The target is a serine hydrolase family protein from Staphylococcus auricularis.

Target sequence: MKKMFIVHSYQATSSSHWYQWLADEMEAYGYETEVVALPDTNQPDYKAWSATLQHLIQEQLDSETIIVAHSLGVITTLDFLTNLPQIHHIKGLFLVAGFGQTLTDLPELNTFIDQCHIQYPRLSAARIMSIAASDDPVVDIAYTDELSQSLKVPTTIIEHNGHFLARDGYDRFDRLKSYIVGLIKQNNSEIGK

Starting minibinder sequence: MDVALEIRFFTSDEFERFLRAFGLDGFSDDERRRIRGLADDISTDDLFALMDRFPNTRFRVRP

Predicted complex (target, then binder):
Amino acid sequence: MKKMFIVHSYQATSSSHWYQWLADEMEAYGYETEVVALPDTNQPDYKAWSATLQHLIQEQLDSETIIVAHSLGVITTLDFLTNLPQIHHIKGLFLVAGFGQTLTDLPELNTFIDQCHIQYPRLSAARIMSIAASDDPVVDIAYTDELSQSLKVPTTIIEHNGHFLARDGYDRFDRLKSYIVGLIKQNNSEIGK
Amino acid sequence: MDVALEIRFFTSDEFERFLRAFGLDGFSDDERRRIRGLADDISTDDLFALMDRFPNTRFRVRP
Repeated sequence: MKKMFIVHSYQATSSSHWYQWLADEMEAYGYETEVVALPDTNQPDYKAWSATLQHLIQEQLDSETIIVAHSLGVITTLDFLTNLPQIHHIKGLFLVAGFGQTLTDLPELNTFIDQCHIQYPRLSAARIMSIAASDDPVVDIAYTDELSQSLKVPTTIIEHNGHFLARDGYDRFDRLKSYIVGLIKQNNSEIGK
Repeated sequence: MDVALEIRFFTSDEFERFLRAFGLDGFSDDERRRIRGLADDISTDDLFALMDRFPNTRFRVRP
């Protein structure tokens, strides 16, 4: 079974928002999906989050691996992937409302974010997608644009006046699923031809 | 039904490449930066192709 991981946001759990919905939907496409249960989500600790990703993901990285990350989970994932001893080529990296720098409106995260170090040239994926809400009140789109430019990918903007939370109407994320399924089917079509 | 895709470019070089590729040289600079209505609803395959060709861009889509 191919592996997918969902790396949740600050103040979320593995059962929050759209994460488990997406994990359940991806089974039909041959993916065993884990929503990573990150520790102490209301007071995140960089070393504990990093160690959790190393424990769960490091030995599962291959050319079929898909990783989906949300908000603080994005910079955590990029730090993790780019500081491993070897460069791992994965299938897809879907980054929702991400940022690569400290946020003016969330200074309580500065200690965490300042410990993240993204080595962009060490990132290797068949598809990297950076997704933002058009009017995100938590992560201003300019932060996601800056990250997208560092990743050398466009920002895909979804018309949304929120942060992709359940209370914003995102207890499912059909558009994100469509992008992931599209990537899976594109590679399967190439193989089967 | 209205446009599902809006394109805004981060750099002048990407914008000029896009204009040449799509034959849109006659638009004003403002219109060129705020191109809308290129597609009613873009497929995932087409979006991926645009992303590969124009990496320094924003693509705005419906939810």

All structures here are models, and whether a mutation helps, hurts or leaves binding alone is judged by computation, not measurement.

The first trial, F10Y+F59M, is predicted to strengthen binding. Binder position 59 lies in strand 4, which pairs with the target's strand through backbone hydrogen bonds to T155 and I157. Methionine keeps those bonds and, like phenylalanine, packs against target P154. In a binder loop, F10 rests on the target's D145 and Q149, whereas Y10 only grazes them. Binder R60 and V61 also lose contacts with target E159, so the contacts offer no obvious reason for the gain. The pair becomes the baseline.

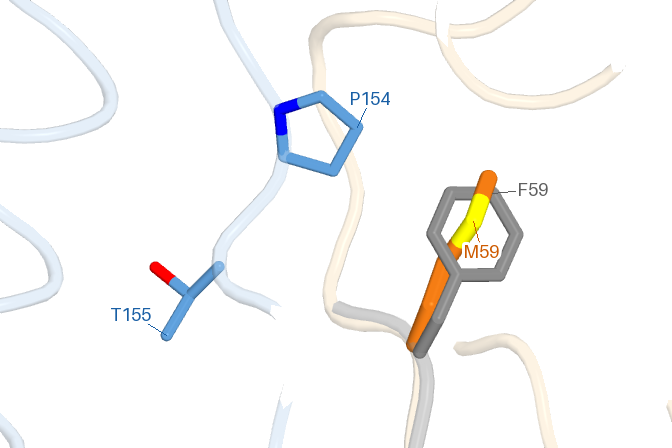
F59M beside target P154 and T155, with the old side chain in gray, the new one in orange and target residues in blue. Only one of the repeated predictions is pictured each time, with dashes for its possible hydrogen bonds; only those that persist from model to model count as bonds in the text.

T44I+M51Q, both in the binder's helix 2, is computed to be favorable. T44 lies against target Y179 and G182, and the more hydrophobic isoleucine covers S178 and Y179. Q51 gives up methionine's contact with target M129, stays on P154 and adds a hydrogen bond to T156. Binder P55 also settles against target V153. Better nonpolar packing, the new polar bond or both could be responsible. Both mutations are carried forward.

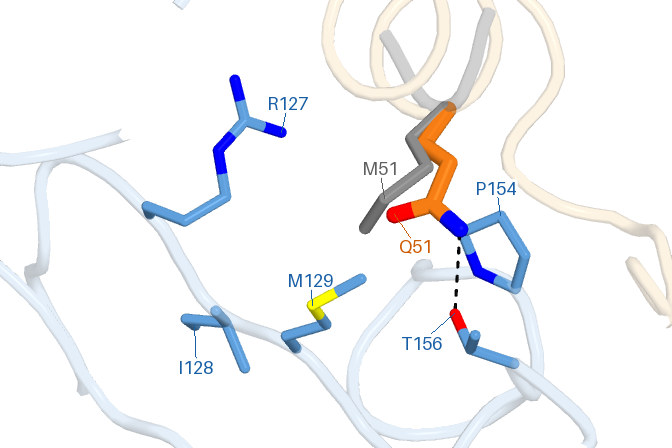
M51Q with target R127, I128, M129, P154 and T156.

V3L+L24T+R60V gives a better predicted binder. In strand 4, V60 keeps arginine's packing on target I157 but cannot form its salt bridge with E159, which binder R62 makes in this design. Valine favors strand geometry and may steady the pairing. Of the two loop positions, 3 gains a faint contact with target R175, and 24 stays off the interface. The credit cannot be divided, and all three join the baseline.

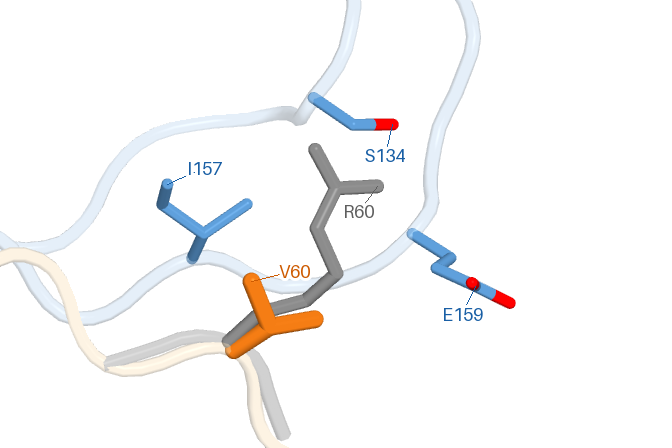
R60V with target S134, I157 and E159.

D52L+R58S+R62A is predicted to weaken binding severely. Each mutation removes a salt bridge: D52 in helix 2 pairs with target R127, R58 in strand 4 with D145, and R62 in the terminal loop with E159. R58 also lies along target I157, which serine is probably too short to cover. The variant cannot be placed reliably on the target, suggesting that at least one of these side chains matters. The baseline stands.

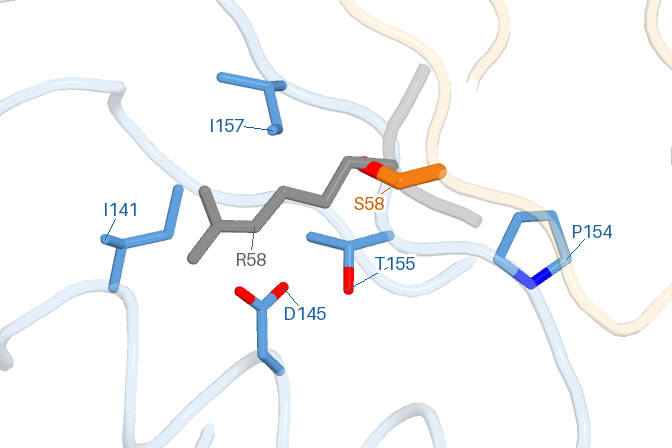
R58S with target I141, D145, P154, T155 and I157.

For T57M+V61W, the prediction is a large loss of binding. These strand 4 residues make backbone hydrogen bonds to target T155 and I157, respectively. Both mutations replace a compact, β-branched side chain with a larger one, which might crowd the paired strands or loosen the binder's own. No dependable complex emerges to show which, and the pair is dropped.

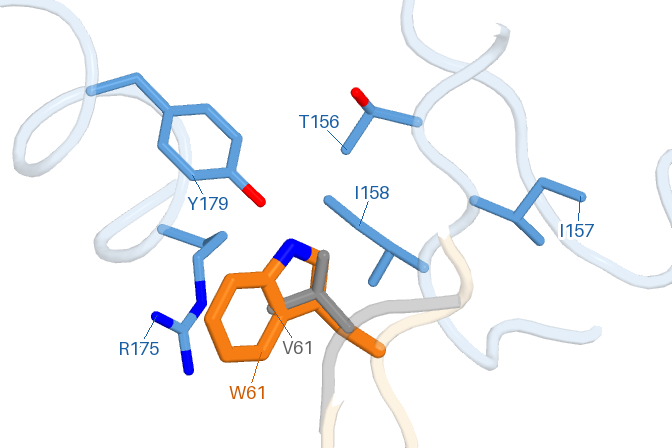
V61W with target T156, I157, I158, R175 and Y179.

D45E+F48Q+M59I is computed to be strongly unfavorable. In the baseline, D45 of helix 2 only brushes target G182 and Q186, but its neighbor F48 packs against R127, M129, Y179, G182 and L183. Glutamine would be a poor match for that largely nonpolar patch. Isoleucine also introduces a branch next to the backbone at 59, beside target P154. With the binding mode now uncertain, F48Q is only a suspect, and none of the three is kept.

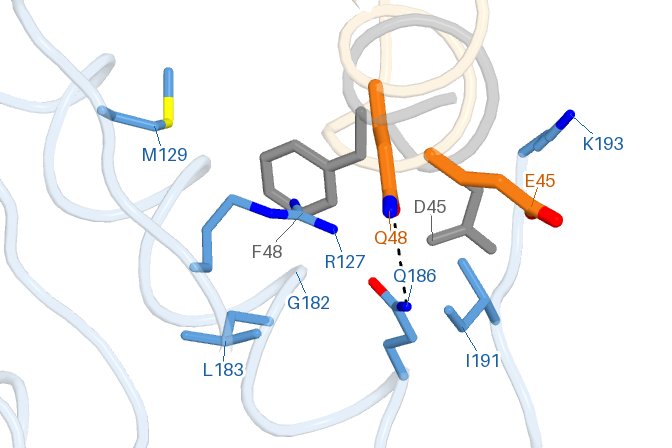
F48Q and D45E with target R127, M129, G182, L183, Q186, I191 and K193.

L3F+M59Y makes a much poorer predicted binder. F3 loses leucine's faint contact with target R175, while Y59 retains the packing on P154 and both backbone bonds. The binder even gains contacts, from V61 to target I158 and E159 and from R62 to R175. These changes do not account for the loss, though the ring at 59 may fit less comfortably than methionine. The baseline is unchanged.

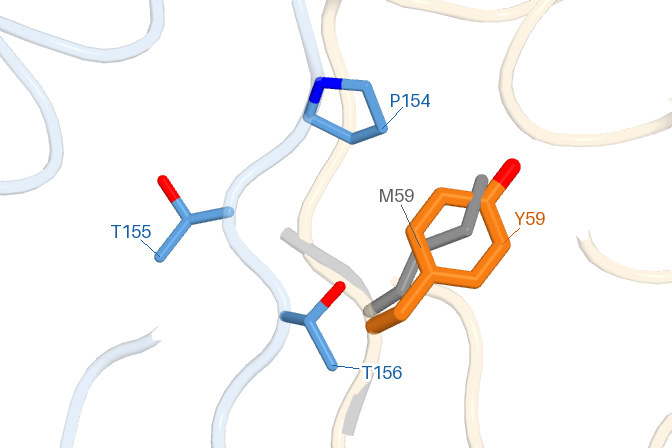
M59Y with target P154, T155 and T156.

The single reversion M59F is predicted to impair binding. Phenylalanine makes the same contacts with target P154, T155 and I157, and the extra contacts from binder V61 and R62 reappear. Because nothing else is mutated, this trial isolates a preference for methionine, which stays. Its flexible chain perhaps adapts to the space beside P154 better than a rigid ring does.

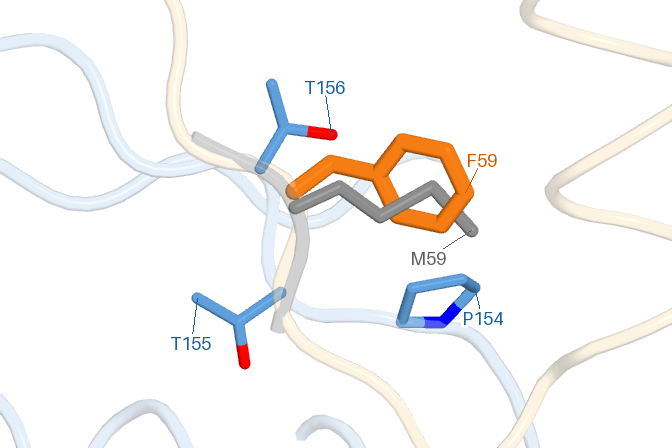
M59F with target P154, T155 and T156.

F54W+R58F is predicted to be highly damaging. F54, in the loop before strand 4, makes only marginal contact with target P154, and tryptophan needs more room. Phenylalanine at 58 could in principle cover target I157, but it cannot pair with D145. As in the earlier trial that removed R58, the binder finds no convincing position, which points toward that salt bridge without isolating it. Neither mutation is retained.

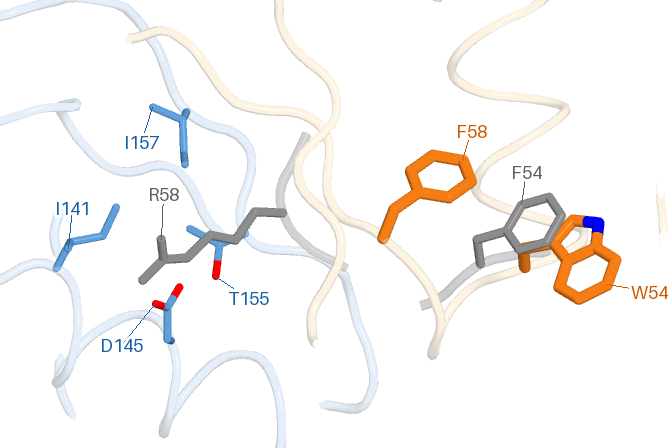
R58F and F54W, with the variant laid onto the earlier design's pose, beside target I141, D145, T155 and I157.

With M59L+V60I, predicted binding weakens sharply. The substitutions look conservative, yet both fall in the paired strand, where M59 meets target P154 and V60 meets I157. Leucine branches where methionine is linear, and isoleucine adds a carbon to valine. Shape may matter here beyond hydrophobicity, but the modelled complex is too uncertain to reveal a clash. The baseline keeps M59 and V60.

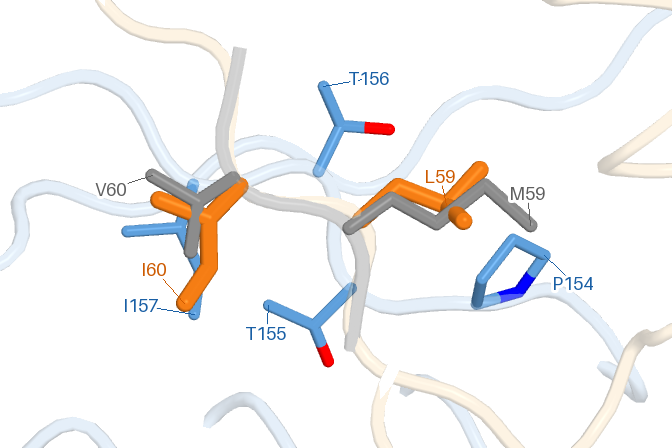
M59L and V60I with target P154, T155, T156 and I157.

F48E alone is computed to be very unfavorable. It swaps the ring that helix 2 sets against target M129, Y179 and L183 for a carboxylate, and no reliable bound arrangement remains. Target R127 is nearby, but any attraction to it apparently cannot offset the lost packing and the cost of burying a charge. Together with the trial containing F48Q, this argues for a large nonpolar residue, and F48 stays.

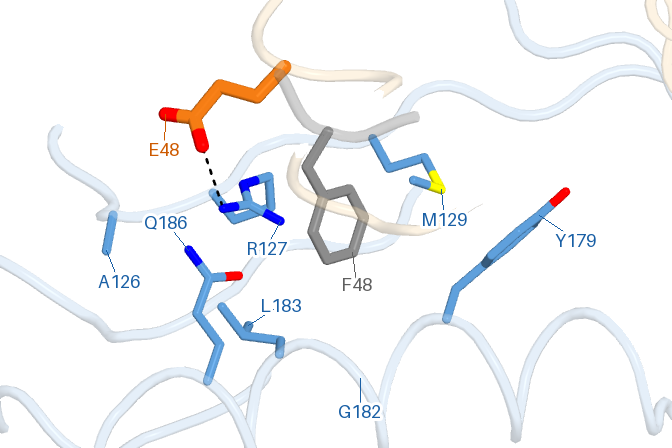
F48E with target A126, R127, M129, Y179, G182, L183 and Q186.

R36I is predicted to improve binding. Position 36 sits in the binder's strand 3, and neither side chain makes a lasting contact with the target, so the interface does not explain the result. Isoleucine suits β-strands and may stabilize the binder's sheet. It enters the baseline.

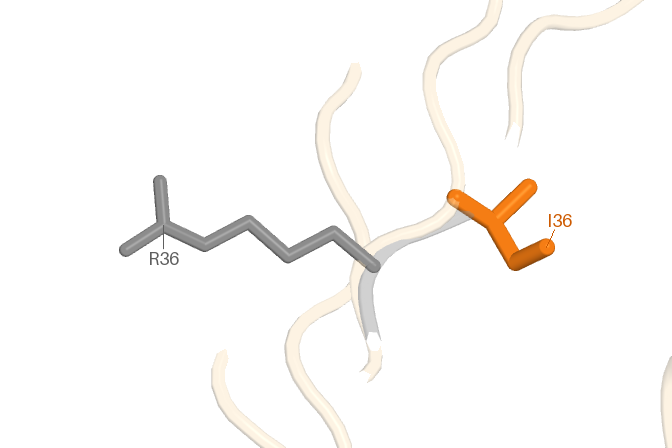
R36I, with no target residue close enough to draw.

L19V+S28T is predicted to be tolerated, leaving binding about the same. The sites lie in the binder's helix 1 and strand 2, off the interface both before and after. These modest changes bring no evident advantage and are not adopted.

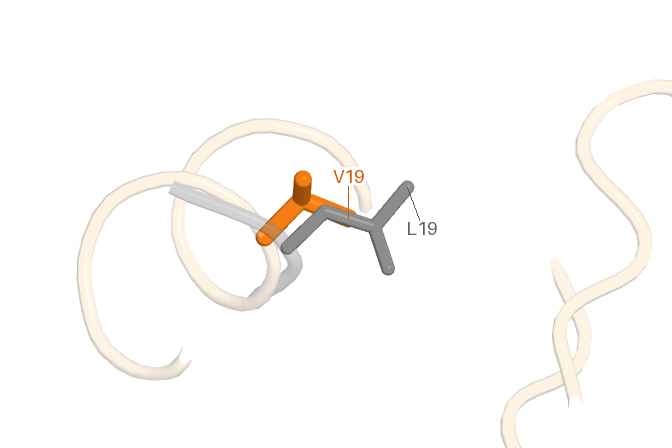
L19V, with no target residue close enough to draw.

F27L yields a far poorer predicted binder. Neither residue at this binder loop position steadily touches the target, yet the interface shifts. R62 loses its packing and salt bridge with target E159, binder V60 and P63 pack there instead, and Q51 gains a hydrogen bond to target R127. The ring may support the fold that positions strand 4, so that shrinking it acts at a distance. F27 remains.

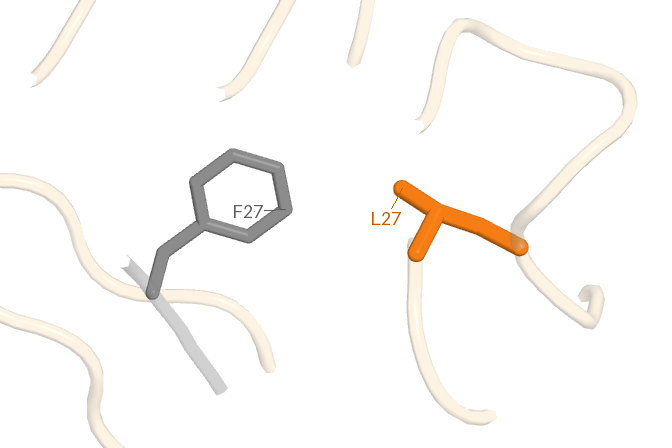
F27L, with the old binder laid onto the new pose and no target residue close enough to draw.

P55D+N56L+V60M is predicted to impair binding greatly. In the loop leading into strand 4, P55 packs on target V153 and N56 lightly touches Q149. Aspartate would put a charge by that valine and remove proline's rigidity, while leucine may suit the turn less well than asparagine. Methionine replaces the compact V60 over target I157. No trustworthy complex is obtained to separate these effects, and all three are set aside.

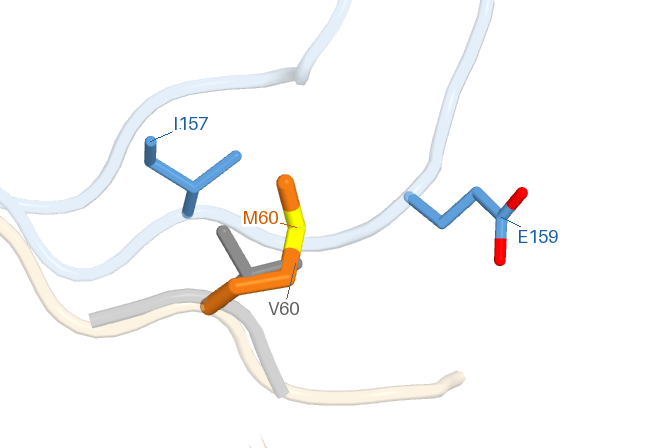
V60M with target I157 and E159.

E14M+D41N is computed to weaken binding considerably. E14 in helix 1 and D41 in a loop have no steady target contacts in the baseline, nor do their replacements, although D41 pairs with target R175 in the starting design. Binder L3 now packs on R175, and Y10 slips off target Q149. These small shifts hardly explain the loss; removing two negative charges may instead disturb the binder itself. The baseline is retained.

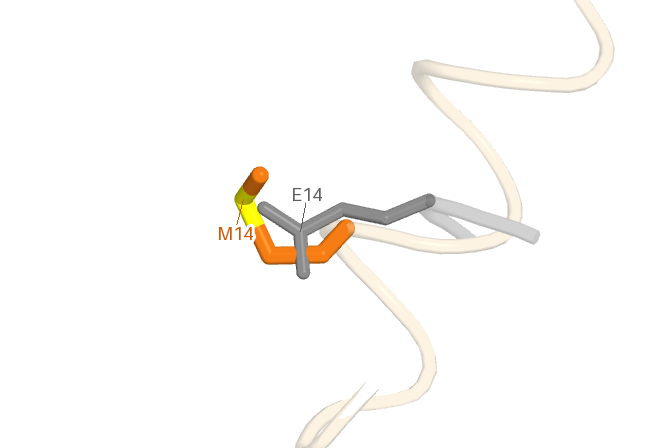
E14M, with no target residue close enough to draw.

The best design overall carries V3L+F10Y+L24T+R36I+T44I+M51Q+F59M+R60V. It is a far better predicted binder than the start, with a confidently modelled interface.

Final sequence: MDLALEIRFYTSDEFERFLRAFGTDGFSDDERRRIIGLADDISIDDLFALQDRFPNTRMVVRP

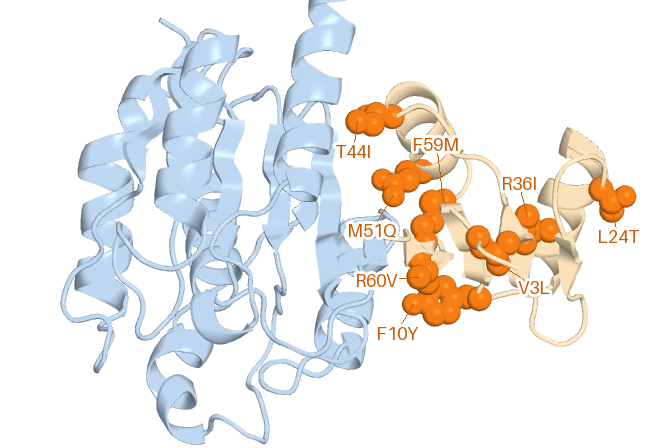
The whole final complex, with the target in pale blue, the binder in pale orange and the side chains that differ from the start as orange spheres.

The predictions favor a binder that pairs a strand with target T155 and I157 and lays a helix across the neighboring nonpolar patch. Along the strand, they prefer methionine to phenylalanine at 59, against target P154, and the best design has compact T57, V60 and V61. On the helix, the clearest need is a large hydrophobic side chain, F48, against target M129, Y179 and L183. I44 on target Y179 and Q51 bonding to T156 are favored as a pair, with binder L47 also on Y179 and P55 on V153. Three salt bridges appear worth keeping, although none is tested alone: binder D52, R58 and R62 to target R127, D145 and E159, respectively.

The predictions argue against a polar or charged residue at 48 and an aromatic ring at 59. More tentatively, they disfavor branching at 59, enlarging the strand's compact residues and removing R58. Positions away from the target also deserve care, since predicted binding benefits from I36 and suffers from the loss of F27.